Engineer: How does a binder grip a surface where greasy phenylalanines lie among positively charged arginines? That is the problem at this site on bacterial holo-[acyl-carrier-protein] synthase.

The target is: MILGLGLDVAEIPRIRDSLARFGERFIRRVLTEAEAAGMPANDPASYVAARFAAKEAAAKALGTGFAQGVTQTSIEVVNLPSGAPQLRLHGKALEIASAMGVEKMHISLTHGRDIAAATVILEGAA

The starting 87-residue minibinder is: SDEIIKALLKNPVIMDEFLSGLADYPLSEELQELIWKVILNGKSDEERKKYLIEFFKKAKEQGVDLKKLIKDIYEEHKEEFEKALSQ

Here is the predicted structure of the unmutated complex.
């Protein structure tokens, strides 16, 4: 049973500007330590934008947005060895998903020149 | 301070410079979270206005001298503010 659905689009130039203006402060607020360690040296803006969109999409799917203790770092994108993205939830986001009956999380990421997009489906028992 | 909020909402460059000053200002963790809510989640002028009003309201409740805050940020970033205002 689908318990939640989220979609979000992030503008890569806006993320690039935020990285330039706020630097490490922005990174610490948006990315987990593991995600930050995975940032590419060349053009990190698309990497960060994709994760920014993913976290927004997940927060929408939870029905909370970034409220009720859910923050950008409560939601983590983990890449499998294949490169496929997976969601990992922490703290209040994990508690809320558990209370909803979420058993499986689906995520898809894409980006082009100017945008990154993410969709999240939260699935529970029938 | 109402005129300052209106000026911030009208000019994105002034708004971004003000938010940068706020992020560095010595404020409580709760107020820092509200500043970052404006930065991260304020995708429209209406959302930025809403979250910025929320920040100012909470800061006043915590005893922050808002006039001093705005003055300190303006003086720290004076060249950037004056450049943006001259267009």
């Amino acid at each position: 049973m689908i318990l939640g659905l989220g979609l979000d689009v992030a503008e890569i130039p806006r993320i690039r500007d935020s990285l330039a203006r706020f630097g490490e402060r922005f990174i610490r607020r948006v990315l987990t330590e593991a995600e930050a360690a995975g940032m590419p040296a060349n053009d990190p803006a698309s990497y960060v934008a994709a994760r920014f969109a993913a976290k927004e999409a997940a927060a929408k799917a939870l029905g909370t947005g970034f409220a009720q203790g859910v923050t950008q770092t409560s939601i983590e994108v983990v890449n499998l060895p294949s490169g496929a993205p997976q969601l990992r939830l922490h703290g209040k986001a994990l508690e809320i998903a558990s209370a909803m009956g979420v058993e499986k999380m689906h995520i898809s990421l894409t980006h082009g020149r100017d945008i990154a997009a993410a969709t999240v489906i939260l699935e529970g028992a029938a | 301070s109402d005129e300052i909020i209106k000026a911030l909402l009208k000019n994105p460059v002034i708004m971004d410079e003000f938010l940068s000053g706020l992020a560095d200002y010595p404020l409580s963790e709760e107020l820092q979270e509200l500043i970052w809510k404006v930065i991260l989640n304020g995708k429209s002028d209406e959302e930025r206005k809403k979250y910025l009003i929320e920040f100012f309201k909470k800061a006043k409740e915590q005893g922050v001298d808002l006039k001093k805050l705005i003055k300190d940020i303006y003086e720290e970033h004076k060249e950037e503010f004056e450049k943006a205002l001259s267009q």

Analyst: Every structure and outcome here is computed, not measured. Initially, the binder's second and third helices provide most of the contact, with acidic residues facing arginines and nonpolar ones facing the target's Phe22 and Phe26.

Engineer: Does Asp24→Gln/Glu33→Trp tend to improve or spoil binding?

Analyst: It spoils predicted binding badly. The original acids form salt bridges with the target's Arg25 and Arg29, and the variant has no reliable placement. Lost charge or added bulk could be responsible.

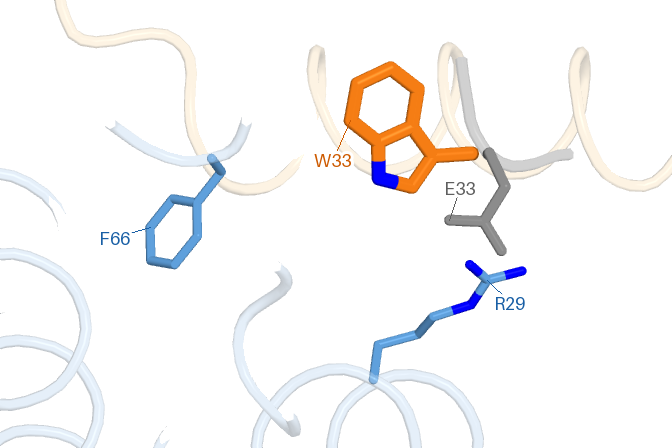
Glu33→Trp overlaid on the earlier pose near target Arg29 and Phe66, with the old side chain gray, the new orange and target residues blue. These views use one predicted model apiece and draw its polar contacts as dashes; some don't hold up in repeat predictions, and the text doesn't count them.

Engineer: Does Asp16→Trp/Glu33→Asn leave affinity intact?

Analyst: Predicted affinity actually increases, making this the baseline. Asp16 rests against target Arg21, whereas tryptophan also reaches Phe22, plausibly burying more nonpolar surface. Asn33 trades the Arg29 salt bridge for a hydrogen bond, and binder Leu40 gains contact with target Val30. Neither replacement can take sole credit.

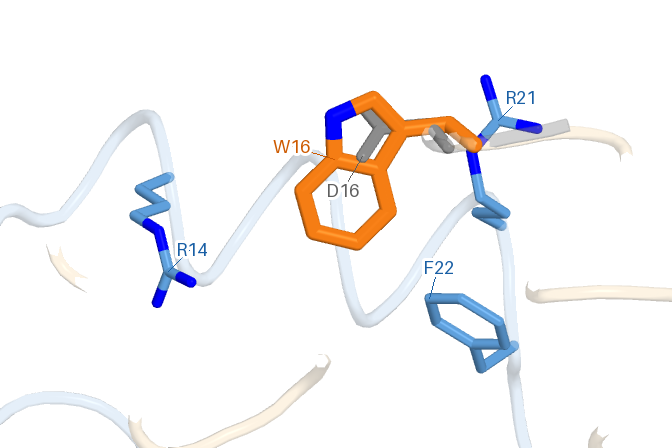
Asp16→Trp with target Arg14, Arg21 and Phe22.

Engineer: Does Val13→Thr weaken or strengthen binding?

Analyst: Neither; the prediction is about steady, and the baseline stays. Both of these similarly shaped side chains lack lasting contact with the target.

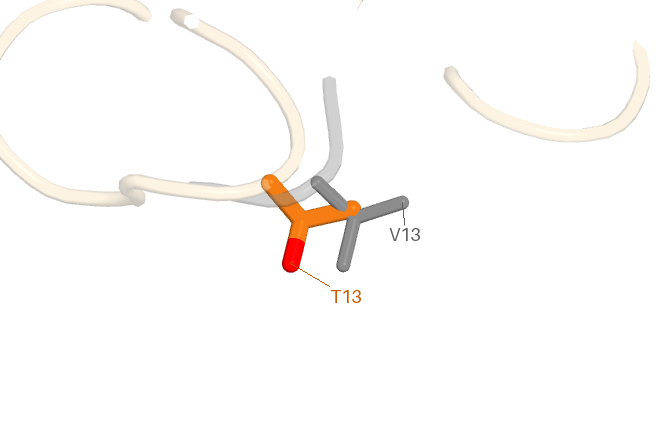
Val13→Thr, with no target residue close enough to draw.

Engineer: Can Arg48→Asn be regarded as beneficial?

Analyst: No, it is predicted to be very detrimental. Arg48, on the binder's fourth helix, sits near target Arg14, and asparagine removes that like-charge pairing. Binder Ser20 gains contact with target Phe22, but the Leu40 contact with target Val30 and binder Asn41's hydrogen bond to target Gln72 disappear. Perhaps the arginine helps position the third helix.

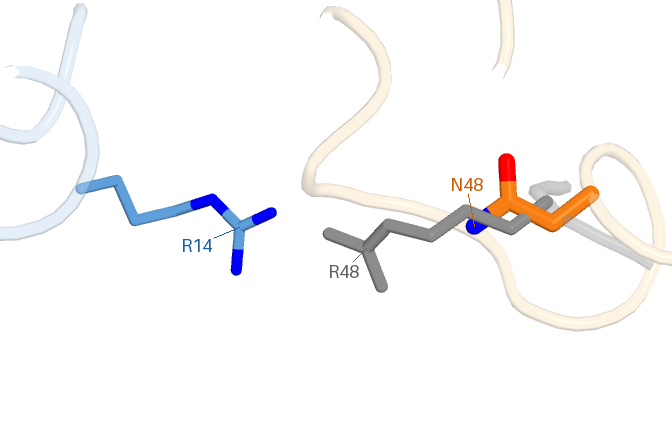
Arg48→Asn with target Arg14.

Engineer: Would Leu40→Glu leave binding unaffected?

Analyst: No, predicted binding drops sharply. Leucine nestles among the target's Phe26, Val30, Phe52 and Gln72, and with glutamate no dependable complex emerges. Burying a charge in such greasy surroundings is probably too costly.

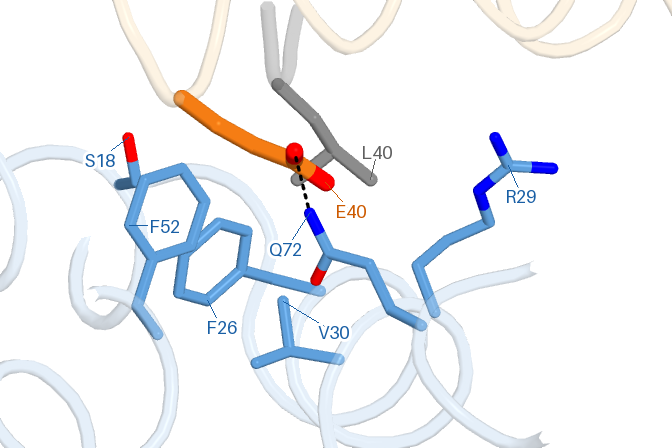
Leu40→Glu with target Ser18, Phe26, Arg29, Val30, Phe52 and Gln72.

Engineer: Does the binder's Glu29→Arg improve or spoil things?

Analyst: It severely spoils modelled binding, leaving the docking uncertain. This third-helix glutamate has no persistent target contact, so contacts don't explain it. Reversing a charge near an arginine-rich surface may be unfavorable.

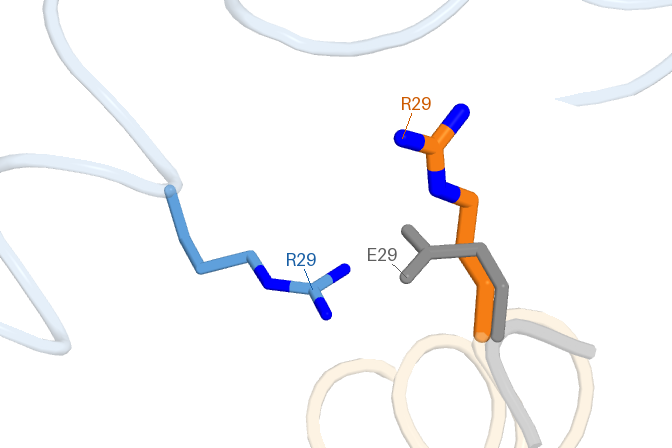
Binder Glu29→Arg overlaid on the earlier pose near target Arg29.

Engineer: Does affinity survive Glu29→Leu/Trp36→Phe?

Analyst: No, predicted affinity falls steeply, with no trustworthy pose. Trp36 spans the target's Phe22, Arg25, Phe26 and Arg29, and a smaller ring may fill that space poorly. Losing the binder's Glu29 could also be to blame.

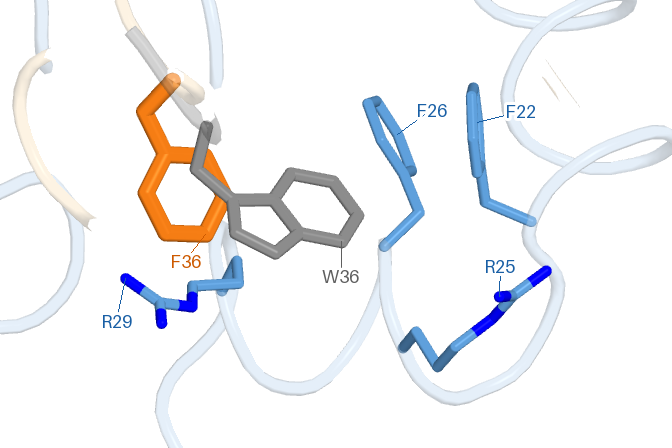
Trp36→Phe overlaid on the earlier pose among target Phe22, Arg25, Phe26 and Arg29.

Engineer: Does Glu17→Phe/Trp36→Lys weaken or strengthen binding?

Analyst: It greatly weakens predicted binding, and the binder finds no convincing position. The pair removes Glu17's salt bridge to target Arg21 and swaps Trp36's broad ring for a positive charge beside arginines. Either could hurt.

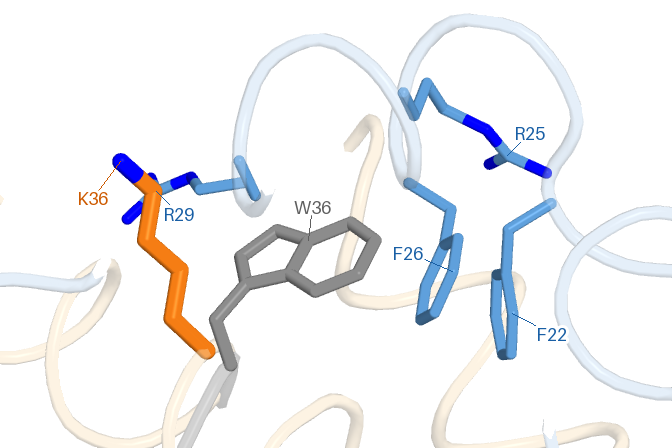
Trp36→Lys overlaid on the earlier pose among target Phe22, Arg25, Phe26 and Arg29.

Engineer: Is Ala23→Val/Asn41→Gln beneficial?

Analyst: Yes, it is predicted to help, and both join the baseline. Ala23 only grazes target Arg25, while the larger valine presses against Arg25 and Phe22. Gln41 gives up asparagine's hydrogen bond to target Gln72 and merely brushes Phe66, where asparagine sits snugly. Binder Ser20 gains a hydrogen bond to target Arg21. Fuller packing by valine is a plausible cause, though it isn't isolated.

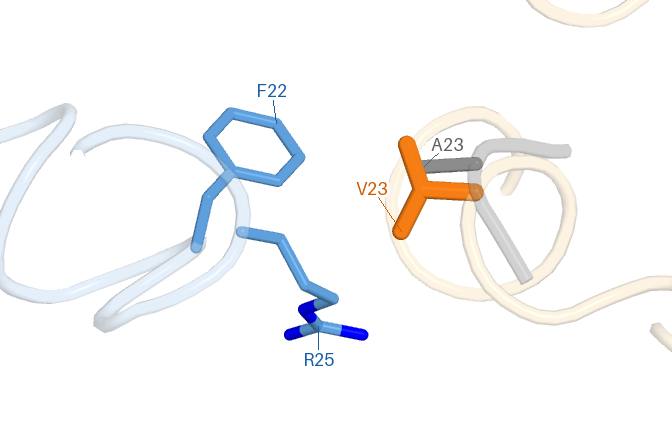
Ala23→Val with target Phe22 and Arg25.

Engineer: Is binding unaffected by Glu17→Met/Glu82→Leu?

Analyst: No, it is expected to drop. Methionine hardly reaches target Arg21, so Glu17's salt bridge goes, along with hydrogen bonds to that arginine from the binder's Ser20 and Trp16 backbone. A salt bridge gained between binder Lys43 and target Asp8 apparently doesn't compensate. Position 82, on the fifth helix, stays out of contact, although its replacement also removes a negative charge.

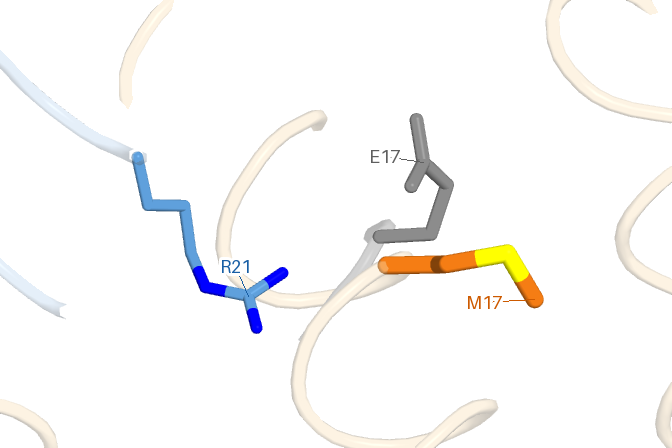
Glu17→Met with target Arg21.

Engineer: On this baseline, does Arg48→Asn improve or spoil binding?

Analyst: It again spoils the prediction badly. Position 48 loses its proximity to target Arg14 and nothing else notably shifts, so the contacts leave the loss unexplained.

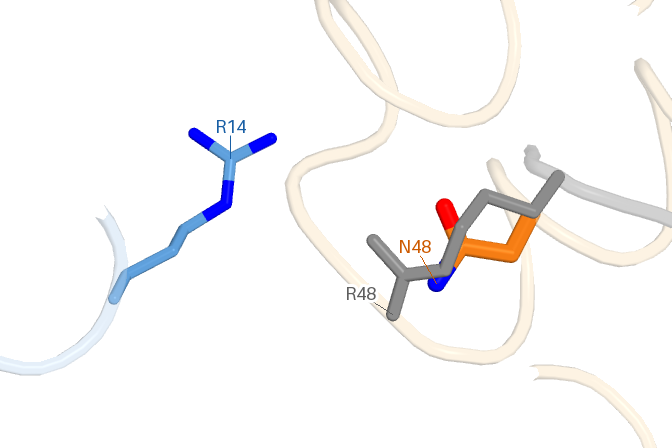
Arg48→Asn beside target Arg14.

Engineer: Does Leu19→Lys/Arg48→Gln keep affinity intact?

Analyst: No, computed affinity drops heavily. Leu19's light touch on target Phe22 vanishes, Gln48 makes no lasting contact, and Trp16's backbone bond to target Arg21 goes. Binder Leu40 and Lys43 gain contacts with target Phe52 and Asp8, respectively. Losing Arg48 is suspect, given the earlier rounds, but lysine may contribute.

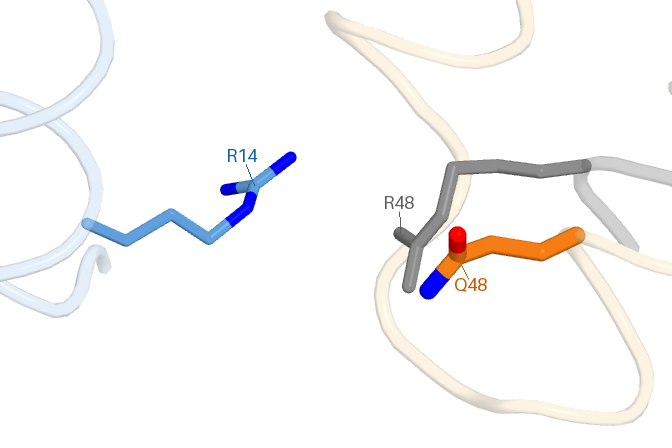
Arg48→Gln with target Arg14.

Engineer: Does Lys43→Leu weaken or strengthen binding?

Analyst: It weakens predicted binding greatly. This loop lysine skims the target's Asp8 and Glu56, whereas leucine engages nothing, and Trp16's backbone bond to target Arg21 is lost. Even loose attraction to those acids may matter.

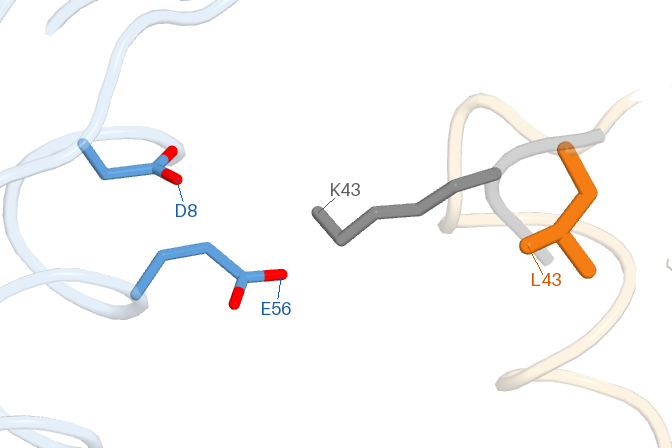
Lys43→Leu with target Asp8 and Glu56.

Engineer: Can Trp36→Glu/Leu40→Asn be considered beneficial?

Analyst: No, it is highly detrimental in the predictions, which give no credible arrangement. Both original residues cover target Phe26, with Trp36 extending to Phe22 and Leu40 to Val30. Small polar side chains probably cannot replace that packing, even with arginines nearby for glutamate.

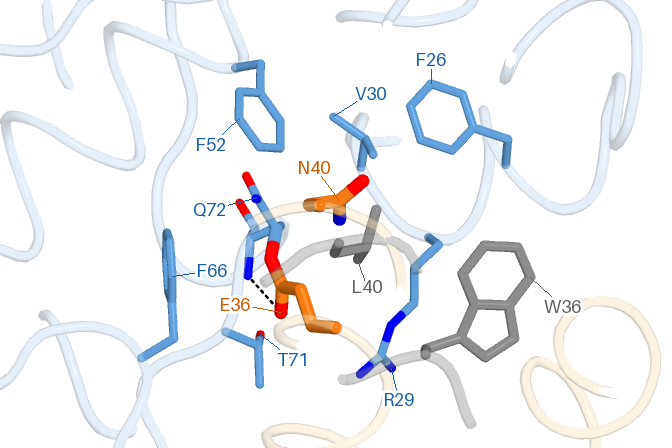
Trp36→Glu/Leu40→Asn with target Phe26, Arg29, Val30, Phe52, Phe66, Thr71 and Gln72.

Engineer: Would Trp36→Lys alone leave binding unaffected?

Analyst: No, predicted binding plunges, and no pose is dependable. This replacement is damaging by itself, presumably because lysine cannot reproduce the ring's fit between the target's phenylalanines and arginines.

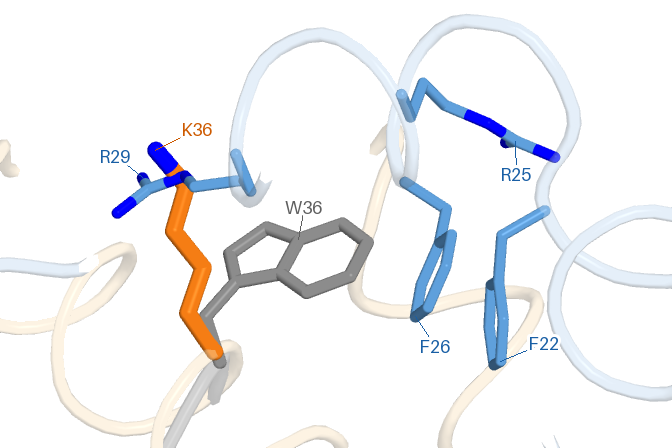
Trp36→Lys overlaid on the earlier pose beside target Phe22, Arg25, Phe26 and Arg29.

Engineer: Does Trp16→Asp/Glu17→Phe tend to improve or spoil binding?

Analyst: It spoils modelled binding severely. Asp16 takes over the salt bridge to target Arg21, while Phe17 finds no partner. The binder's Ser20 and Trp16 backbone bonds to Arg21 go. Positions 16 and 23 both lose target Phe22, although binder Leu19 settles against it, and binder Arg48 leaves target Arg14. A relocated salt bridge seems poor compensation for that packing.

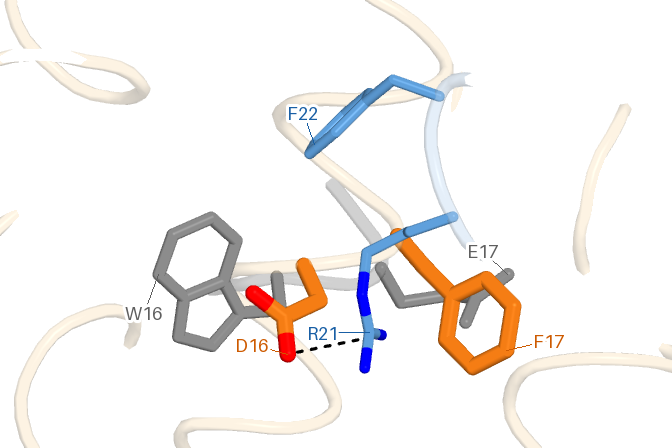
Trp16→Asp/Glu17→Phe with target Arg21 and Phe22.

Engineer: Does Ser20→Val leave affinity intact?

Analyst: Predicted affinity actually rises, and this becomes the baseline. Serine hydrogen-bonds to target Arg21, whereas valine lies against both Arg21 and Phe22. Binder Leu19 also closes on Phe22, the binder's Gly42 backbone bonds to target Arg14, and binder Lys43 nears the like-charged target Lys60. Glu17's salt bridge and Trp16's backbone bond to Arg21 both go, suggesting that nonpolar coverage can outweigh polar links here.

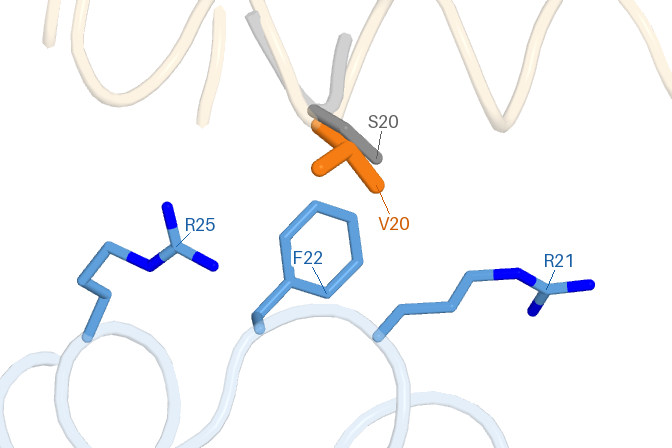
Ser20→Val with target Arg21, Phe22 and Arg25.

Engineer: With Val20 present, does Arg48→Asn weaken or strengthen binding?

Analyst: It weakens predicted binding, though less drastically than before. Again only the proximity to target Arg14 disappears, so arginine's advantage is probably indirect.

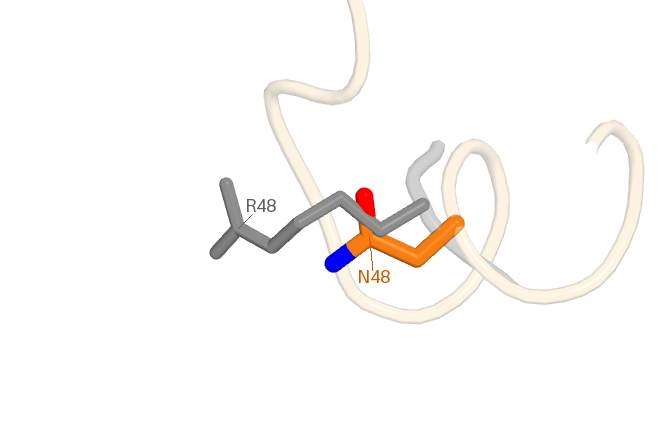
Arg48→Asn, with no target residue close enough to draw.

Engineer: Which design comes out best overall?

Analyst: The one carrying Asp16→Trp/Ser20→Val/Ala23→Val/Glu33→Asn/Asn41→Gln. Its predicted binding is far better than the start's, with a confidently modelled interface.

Its sequence is: SDEIIKALLKNPVIMWEFLVGLVDYPLSEELQNLIWKVILQGKSDEERKKYLIEFFKKAKEQGVDLKKLIKDIYEEHKEEFEKALSQ

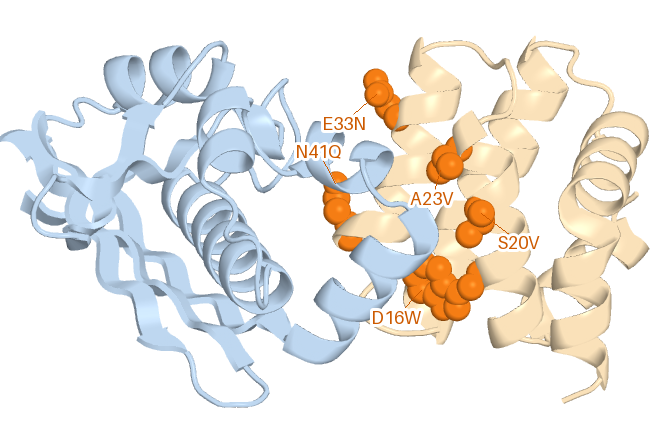
The final complex, with the target pale blue, the binder pale orange and side chains that differ from the start as orange spheres.

Engineer: So what does this target want from a binder?

Analyst: The predictions favor nonpolar coverage of its phenylalanines. The binder's Trp16, Leu19, Val20, Val23 and Ile39 surround target Phe22, Trp36 bridges Phe22 and Phe26, and Leu40 covers Phe26 and Val30. That suggests large aromatics at 16 and 36, and aliphatic side chains at the others.

Around that core, the favored design pairs binder Asp24 with target Arg25, Asn33 with Arg29, and Lys43 with Asp8, while binder backbone at 40 and 42 bonds to target Arg14. The predictions also favor keeping the binder's Glu29 and Arg48, for reasons the contacts don't reveal. They disfavor a charge at 36 or 40, leucine at 43, and removing Arg48 just because it sits near a like charge.